# Side-chain requirements of a minibinder directed at the lactose-specific EIIA component

The target was the lactose-specific EIIA component of the phosphotransferase system (PTS), which couples sugar uptake to phosphorylation in bacteria. Its site was a largely helical surface, with nonpolar side chains bordered by charged and polar ones.

Target sequence: MMATKEEISMVGFALVAYAGDARTAAVHALDAAEAGDFDKANELVEKAQQDINEAHNQQTQLLSQEAGGAEMDVTFIMVHGQDTLMTTMLLIDETRYMIRMFKRIKELENKQ

Starting 66-residue minibinder: MRLSRRERIVAEAIRYAREVVRLARAINSSPDFGSGDRDGRRALRALQRAAAKLRRYLRELDEEDR

Predicted starting complex, target first:
């Protein structure tokens, strides 16, 4: 697929949108973990991961065009989308860790 | 009600766990943090530091409970 600047910009916007959905799901996972609902927390962090996986799929489709010899311009929104995606991936990783930490805290509170 | 050393460490762990949640909410809610830019990375690093403090306190409790 020959990627126009408009098409690359649309992928950049999609990355931002998926990252936003993922961040919202990750925060809701933390809220659930704080409340002791660890099944819900795990469901929500997996939802966040699915949003990130979809963003990756859109990037992979663009990369296949480069391997086919297409020349693509980098756009501002694509750079912004990548930065947003990477920050969100790190937040999801921290969220997974924090679910385990909230389980440990709940165990400690029950021993009081 | 008086706090033992163990109870103080648990209170600190809870405080840092709540700080992580607060920072996550701020990142998600703020245009300054939700863009993935340098300020967003700084906010994420602050969150990671709070999580590391939590990790240290929980490890200290595990060692004390042995």
């Amino acid at each position: 697929m020959m990627a126009t600047k408009e098409e690359i910009s649309m992928v950049g916007f999609a990355l931002v949108a998926y990252a936003g959905d993922a961040r919202t799901a990750a925060v809701h996972a933390l809220d659930a973990a704080e409340a002791g609902d660890f099944d819900k927390a795990n469901e929500l962090v997996e939802k966040a991961q699915q949003d990130i996986n979809e963003a990756h799929n859109q990037q992979t489709q663009l990369l296949s065009q480069e391997a086919g010899g297409a020349e693509m311009d980098v756009t501002f929104i694509m750079v912004h989308g990548q930065d947003t995606l990477m920050t969100t991936m790190l937040l999801i990783d921290e969220t997974r860790y924090m679910i385990r930490m909230f389980k440990r805290i709940k165990e400690l509170e029950n021993k009081q | 009600m008086r706090l033992s050393r163990r109870e103080r460490i648990v209170a600190e762990a809870i405080r840092y766990a709540r700080e992580v949640v607060r920072l996550a909410r701020a990142i998600n809610s703020s245009p300054d943090f939700g863009s993935g830019d340098r300020d967003g990375r700084r906010a994420l690093r602050a969150l990671q530091r709070a999580a590391a403090k939590l990790r240290r306190y929980l490890r200290e409790l595990d060692e004390e409970d042995r």

The binder presented two helices joined by a loop. Both helices lay against a hydrophobic stretch of the target comprising Met98, Met101, Phe102, Ile105 and Leu108, while salt bridges reached target Asp31, Glu34, Asp83 and Arg104. Each candidate was derived from, and compared with, the best design so far, termed the parent. All structures and effects on binding reported here were computational predictions, not experimental measurements.

## 1. G36Y/L44S

Binder Gly36, in the loop, had no stable target contact, whereas Leu44 in helix 2 rested against target Thr87, Leu90 and Leu91. The pair was strongly disfavored by the calculation. No reliable binding geometry emerged; the cause may have been lost nonpolar surface, reduced loop flexibility or both.

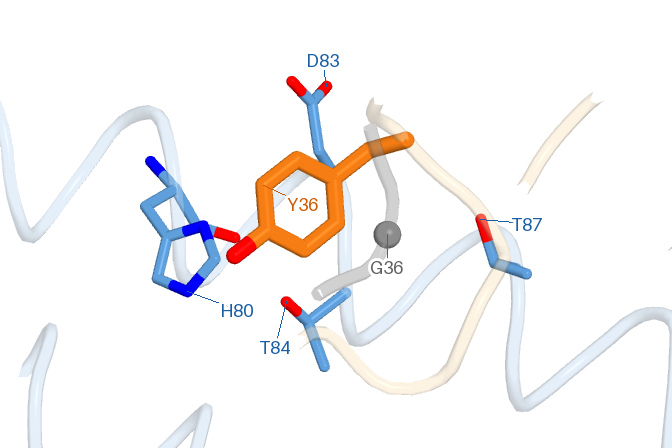
G36Y overlaid on the parent's pose near target His80, Asp83, Thr84 and Thr87, with the old residue gray, the new one orange and target residues blue. The close-ups each come from a single predicted structure, whose polar contacts are dashed; some don't hold up in repeat predictions, and the text doesn't count them.

## 2. D62E

Asp62, near the end of binder helix 2, formed a salt bridge with target Arg104. With glutamate there, the modelled interaction became weaker. Glu62 only grazed Arg104, and the distant bridge from binder Arg41 to target Asp83 also disappeared. Charge was conserved, so the extra methylene probably positioned the carboxylate less well in this parent.

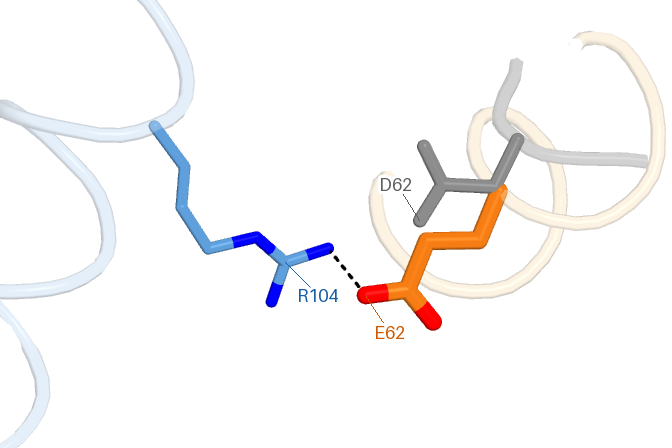
D62E beside target Arg104.

## 3. R18E/L61S

Binder Arg18 in helix 1 lightly touched target Glu34, and Leu61 in helix 2 lay against target Leu108. The candidate was computed to be highly unfavorable and could not be placed with confidence. Repulsion between glutamates and loss of a hydrophobic contact were both plausible causes.

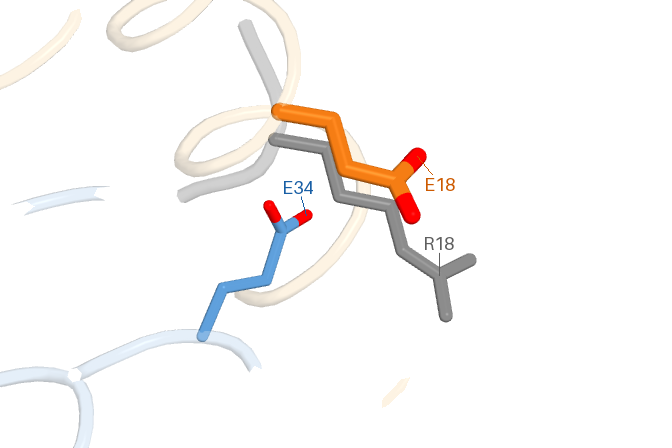
R18E beside target Glu34.

## 4. A24K/L58F

Ala24 in binder helix 1 brushed target Val27 and Leu30, while Leu58 in helix 2 contacted target Met101 and Arg104. The calculation disfavored these substitutions. The binding geometry became uncertain, perhaps because one or both larger side chains crowded the interface.

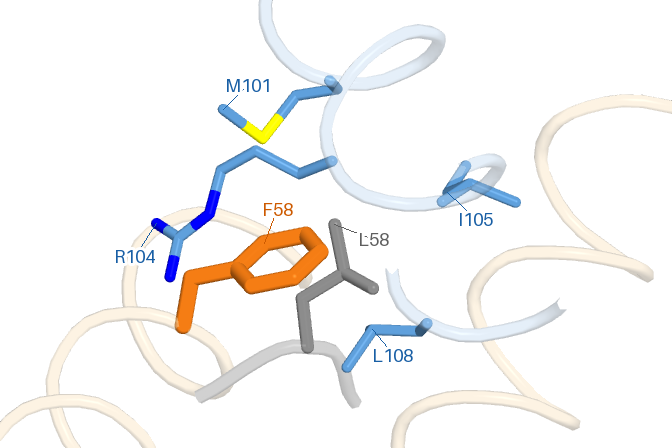
L58F with target Met101, Arg104, Ile105 and Leu108.

## 5. A51F

The methyl group of Ala51, midway along binder helix 2, sat against target Glu94. Phenylalanine made the modelled interaction much weaker. Its contacts could not be assigned reliably, but an aromatic ring may have needed more room than the opposing helices allowed.

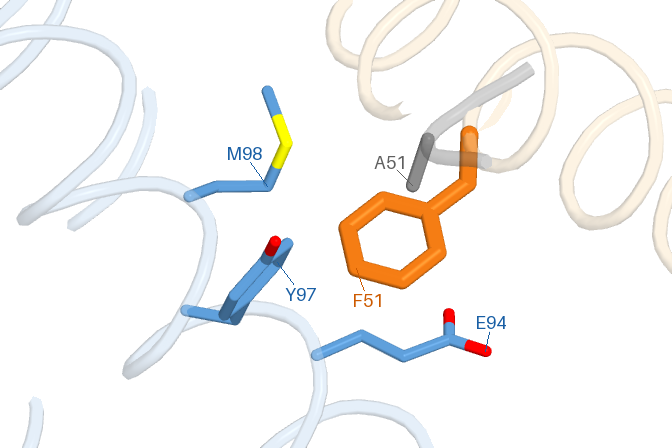
A51F with target Glu94, Tyr97 and Met98.

## 6. R55M

Arg55 in binder helix 2 lay against target Tyr97. Its replacement was computed to be very unfavorable, leaving no dependable model of the complex. Methionine retains a long, flexible chain, which suggested that arginine's charge or hydrogen-bonding capacity mattered here.

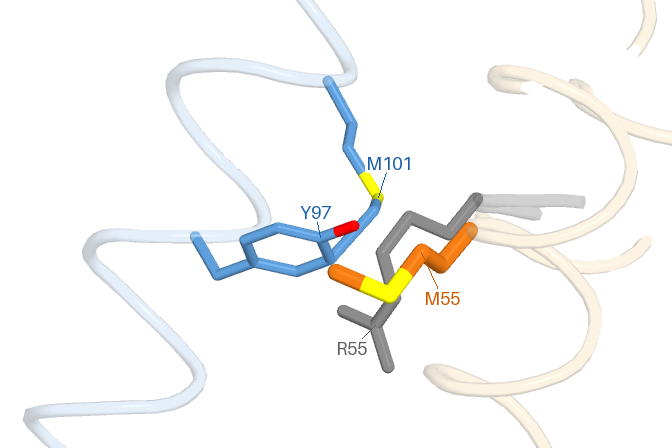
R55M with target Tyr97 and Met101.

## 7. N28W/S35Q

Binder Asn28 in helix 1 contacted target Arg23 and Val27, and loop residue Ser35 just reached target His80. The calculation strongly disfavored this candidate and gave no trustworthy orientation. Either site may have needed a compact polar residue, although their contributions were not separated.

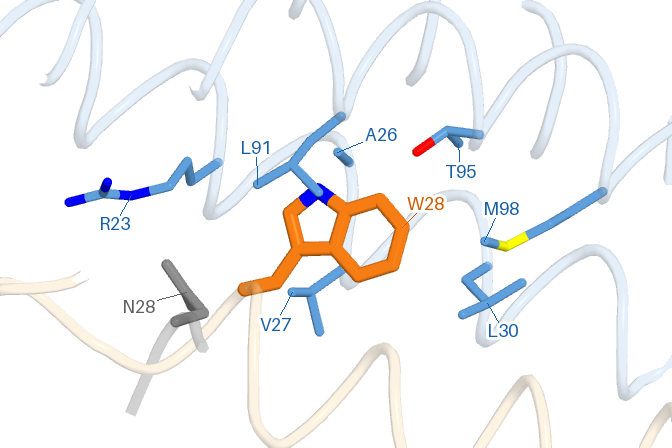
N28W amid target residues including Arg23, Val27, Leu30 and Leu91.

## 8. A17M/A24S

Both alanines belonged to binder helix 1, where Ala17 met target Phe102 and Ala24 skimmed target Val27 and Leu30. The modelled interaction weakened sharply, and the new contacts were uncertain. Methionine may have crowded Phe102, or the serine hydroxyl may have suited its nonpolar surroundings poorly.

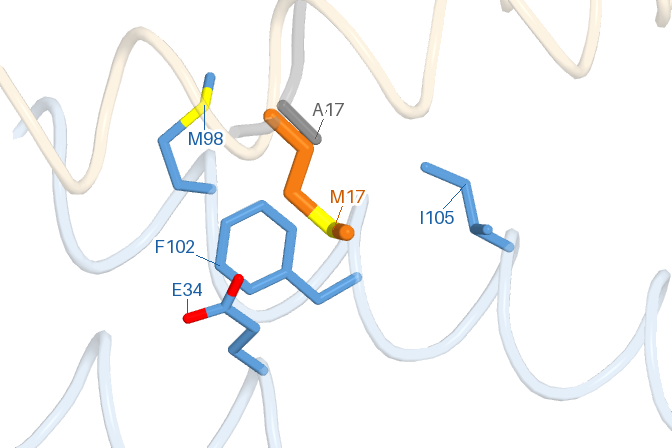
A17M with target Glu34, Met98, Phe102 and Ile105.

## 9. G40D

Gly40, early in binder helix 2, made no persistent contact with the target. Aspartate was strongly disfavored by the calculation, and the binder could not be positioned reliably. Direct contacts did not explain this result; an effect on the neighboring loop's conformation was one possibility.

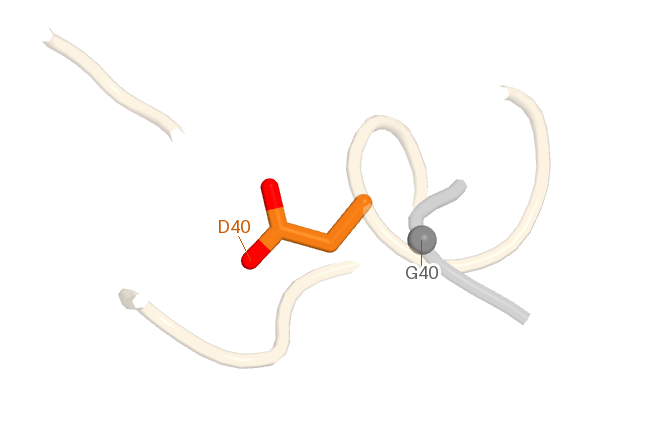
G40D, with no target residue near enough to be drawn.

## 10. A51G

This substitution removed the methyl group with which binder Ala51 touched target Glu94. It was computed to be unfavorable. Gly51 retained only marginal contact with Glu94, and binder Arg41 lost its bridge to target Asp83. Together with A51F, this suggested that alanine supplied useful packing and helix stability without excess bulk.

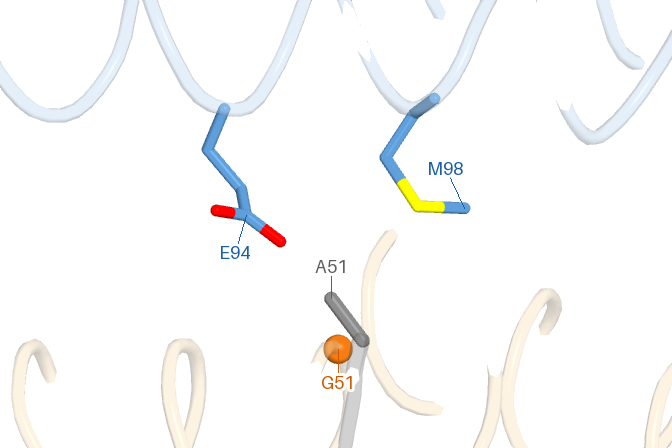
A51G with target Glu94 and Met98.

## 11. R41E/L54P

In binder helix 2, Arg41 paired with target Asp83, and Leu54 nestled against target Met98 and Met101. The modelled interaction became far weaker, with no well-defined complex. Proline probably disrupted the helix, although the charge reversal near Asp83 could also have contributed.

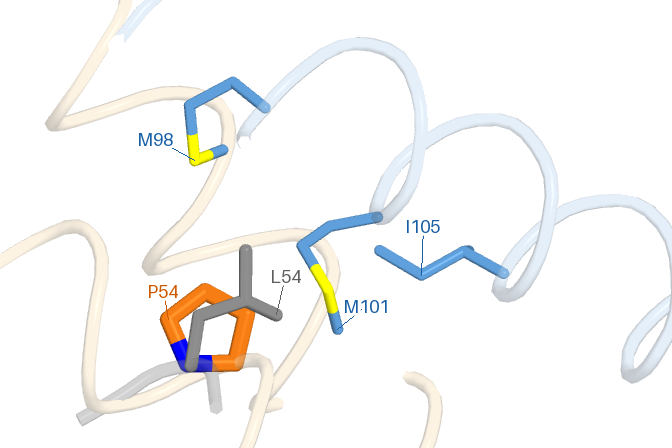
L54P with target Met98, Met101 and Ile105.

## 12. V10L/D62E

In the parent, still the starting design, Val10 of helix 1 contacted target Leu108, and Asp62 bridged to target Arg104. The combination was strongly favored by the calculation and became the new parent.

Leu10 lay against target Glu109, and Glu62 maintained the Arg104 bridge. Target Asp83 gained a hydrogen bond from the backbone of binder Gly36 and lost its bridge to binder Arg41. Because D62E alone had been unfavorable, the gain probably depended on leucine's longer reach, either by itself or in concert with Glu62.

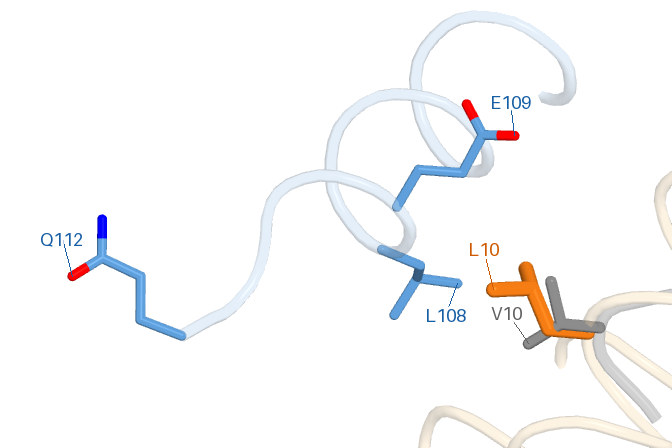
V10L with target Leu108, Glu109 and Gln112.

## 13. L54M

Leu54 in binder helix 2 faced target Met98 and Met101. Methionine made the modelled interaction stronger and was carried forward.

Met54 kept both contacts and added target Tyr97. Elsewhere, binder Leu58 reached target Ile105, and target Asp83 regained its bridge to binder Arg41 while losing a backbone hydrogen bond from binder Ser35. The flexible, unbranched side chain probably conformed better to this hydrophobic patch.

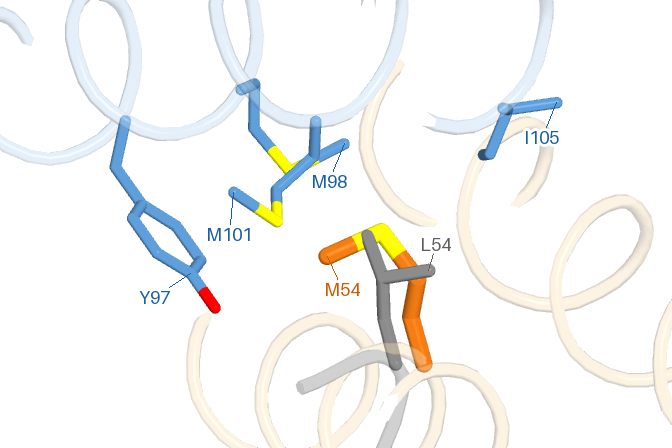
L54M with target Tyr97, Met98, Met101 and Ile105.

## 14. I27M/A51F

Ile27 in binder helix 1 grazed target Arg23, and in this parent Ala51 only brushed target Glu94 and Met98. The pair was computed to be highly unfavorable.

Met27 remained in marginal contact with Arg23. Phe51 settled against target Tyr97 and Met98, but binder Leu10 and Leu47 lost their packing against target Leu108 and Glu94, respectively. Consistent with A51F alone, the ring may have gained local contacts by displacing other parts of the interface.

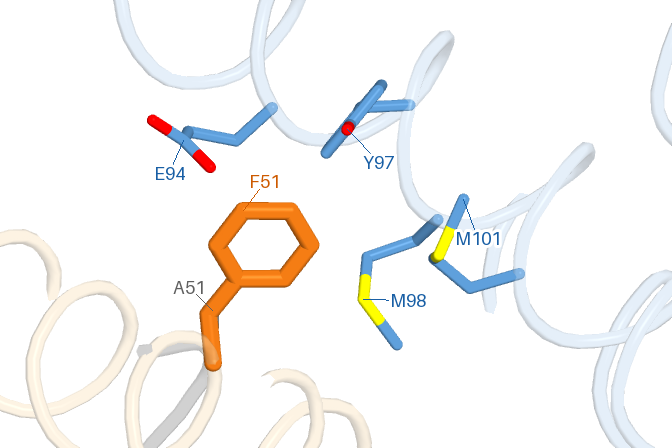
A51F with target Glu94, Tyr97, Met98 and Met101.

## 15. R55Q/L58E

Binder Arg55 both leaned on and hydrogen-bonded to target Tyr97, while Leu58, one turn further along, covered target Met101 and Ile105. The calculation heavily disfavored the pair and yielded no credible placement. Removing the guanidinium group and introducing a carboxylate into a nonpolar patch were both likely liabilities.

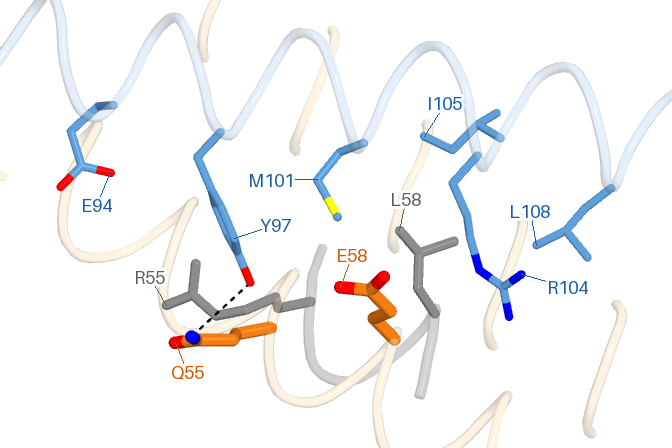
R55Q/L58E with target Glu94, Tyr97, Met101, Arg104, Ile105 and Leu108.

## 16. F33Y/M54Y

Phe33 in the binder loop had no consistent target partner, whereas Met54 contacted target Tyr97, Met98 and Met101. The modelled interaction weakened greatly, and its geometry was unresolved. A rigid, hydroxyl-bearing ring may have fitted poorly at position 54, but an effect of Tyr33 could not be excluded.

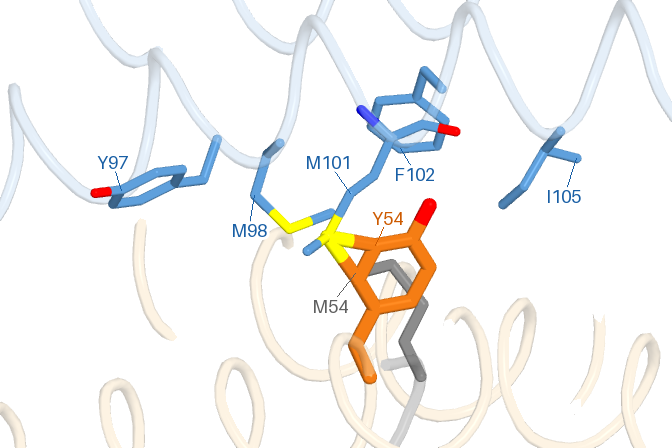
M54Y with target Tyr97, Met98, Met101, Phe102 and Ile105.

## 17. G34S/L61V

Binder loop residue Gly34 lightly touched target Thr84, and Leu61 rested on target Leu108. This candidate was computed to be favorable and replaced the parent.

Ser34 made glancing contacts with target His80, Asp83, Thr84 and Thr87, while Val61 stayed against Leu108. New hydrogen bonds joined binder Arg6, Asp32 and the Ser35 backbone to target Gln112, His80 and Asp83, respectively. The binder lost its Arg41 bridge, along with the packing of Leu44 against target Leu90 and of Arg55 against target Tyr97. Serine may have organized the loop, although neither substitution was tested alone.

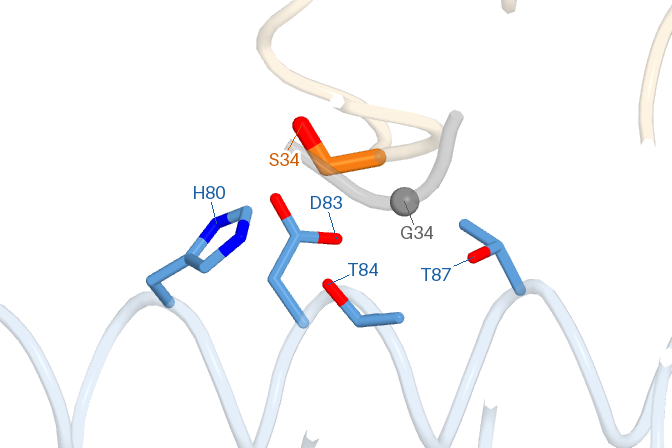
G34S with target His80, Asp83, Thr84 and Thr87.

## 18. I14R/L44M

Ile14 in binder helix 1 contacted target Ile105 and Glu109, while Leu44 no longer had a steady partner. The modelled interaction was essentially unchanged, and the parent was retained.

Arg14 kept the Ile105 contact and formed a salt bridge with Glu109, and Met44 met target Glu94. Binder Glu7, Arg18 and Met54 gained packing against target Gln112, Glu34 and Ile105, respectively. The costs of desolvating and ordering flexible side chains may have offset these additions.

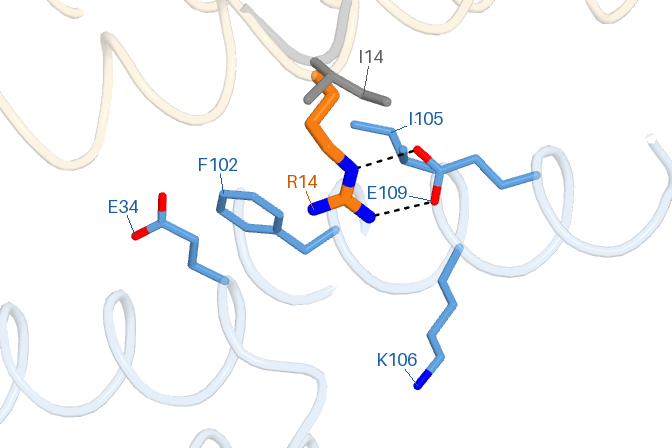
I14R with target Glu34, Phe102, Ile105, Lys106 and Glu109.

## The resulting design and the preferences of the site

Candidate 17 was the best design overall. It carried V10L/G34S/L54M/L61V/D62E, had a confidently predicted interface, and was strongly favored by the calculation over the starting design.

Final sequence: MRLSRRERILAEAIRYAREVVRLARAINSSPDFSSGDRDGRRALRALQRAAAKMRRYLREVEEEDR

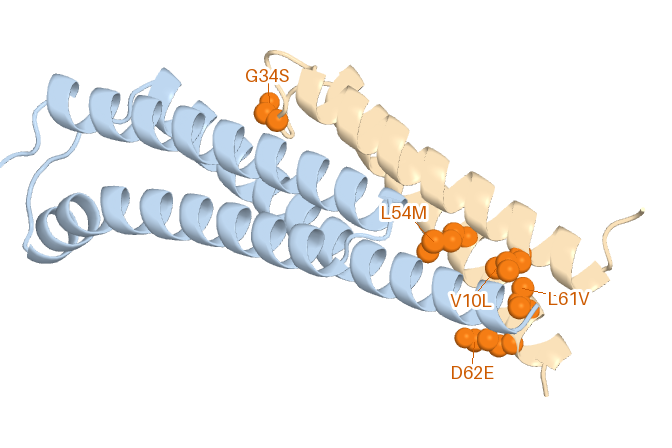
The final complex, with the target pale blue, the binder pale orange and side chains that differ from the start as orange spheres.

The predictions favored a closely fitted nonpolar face across the target's stretch from Tyr97 to Leu108. Binder helix 1 supplied Leu10, Ile14, Ala17, Val20 and Val21, and helix 2 supplied Met54, Leu58 and Val61, with Leu47 against nearby target Glu94. The clearest preferences were for flexible methionine at position 54, alanine at 51 and, alongside Glu62, leucine at 10.

Around this face, the favored model placed complementary polar groups. Binder Arg18, Arg25 and Glu62 formed salt bridges with target Glu34, Asp31 and Arg104, respectively. Binder Arg6, Asn28 and Arg55 hydrogen-bonded to target Gln112, Thr24 and Tyr97, and loop residues Asp32 and Ser35 to target His80 and Asp83. The bridge from binder Arg41 appeared dispensable, and additional contacts did not always improve predicted binding.

Single substitutions argued against phenylalanine or glycine at binder position 51, methionine at 55 and aspartate at 40. Paired substitutions warned, less conclusively, against added bulk at 17, 24, 28 and 58, proline or tyrosine at 54, polar residues at 58 and 61, and acids facing target acids. Overall, the predictions favored modest adjustments of side-chain shape that preserved the helices, the hydrophobic center and its polar border.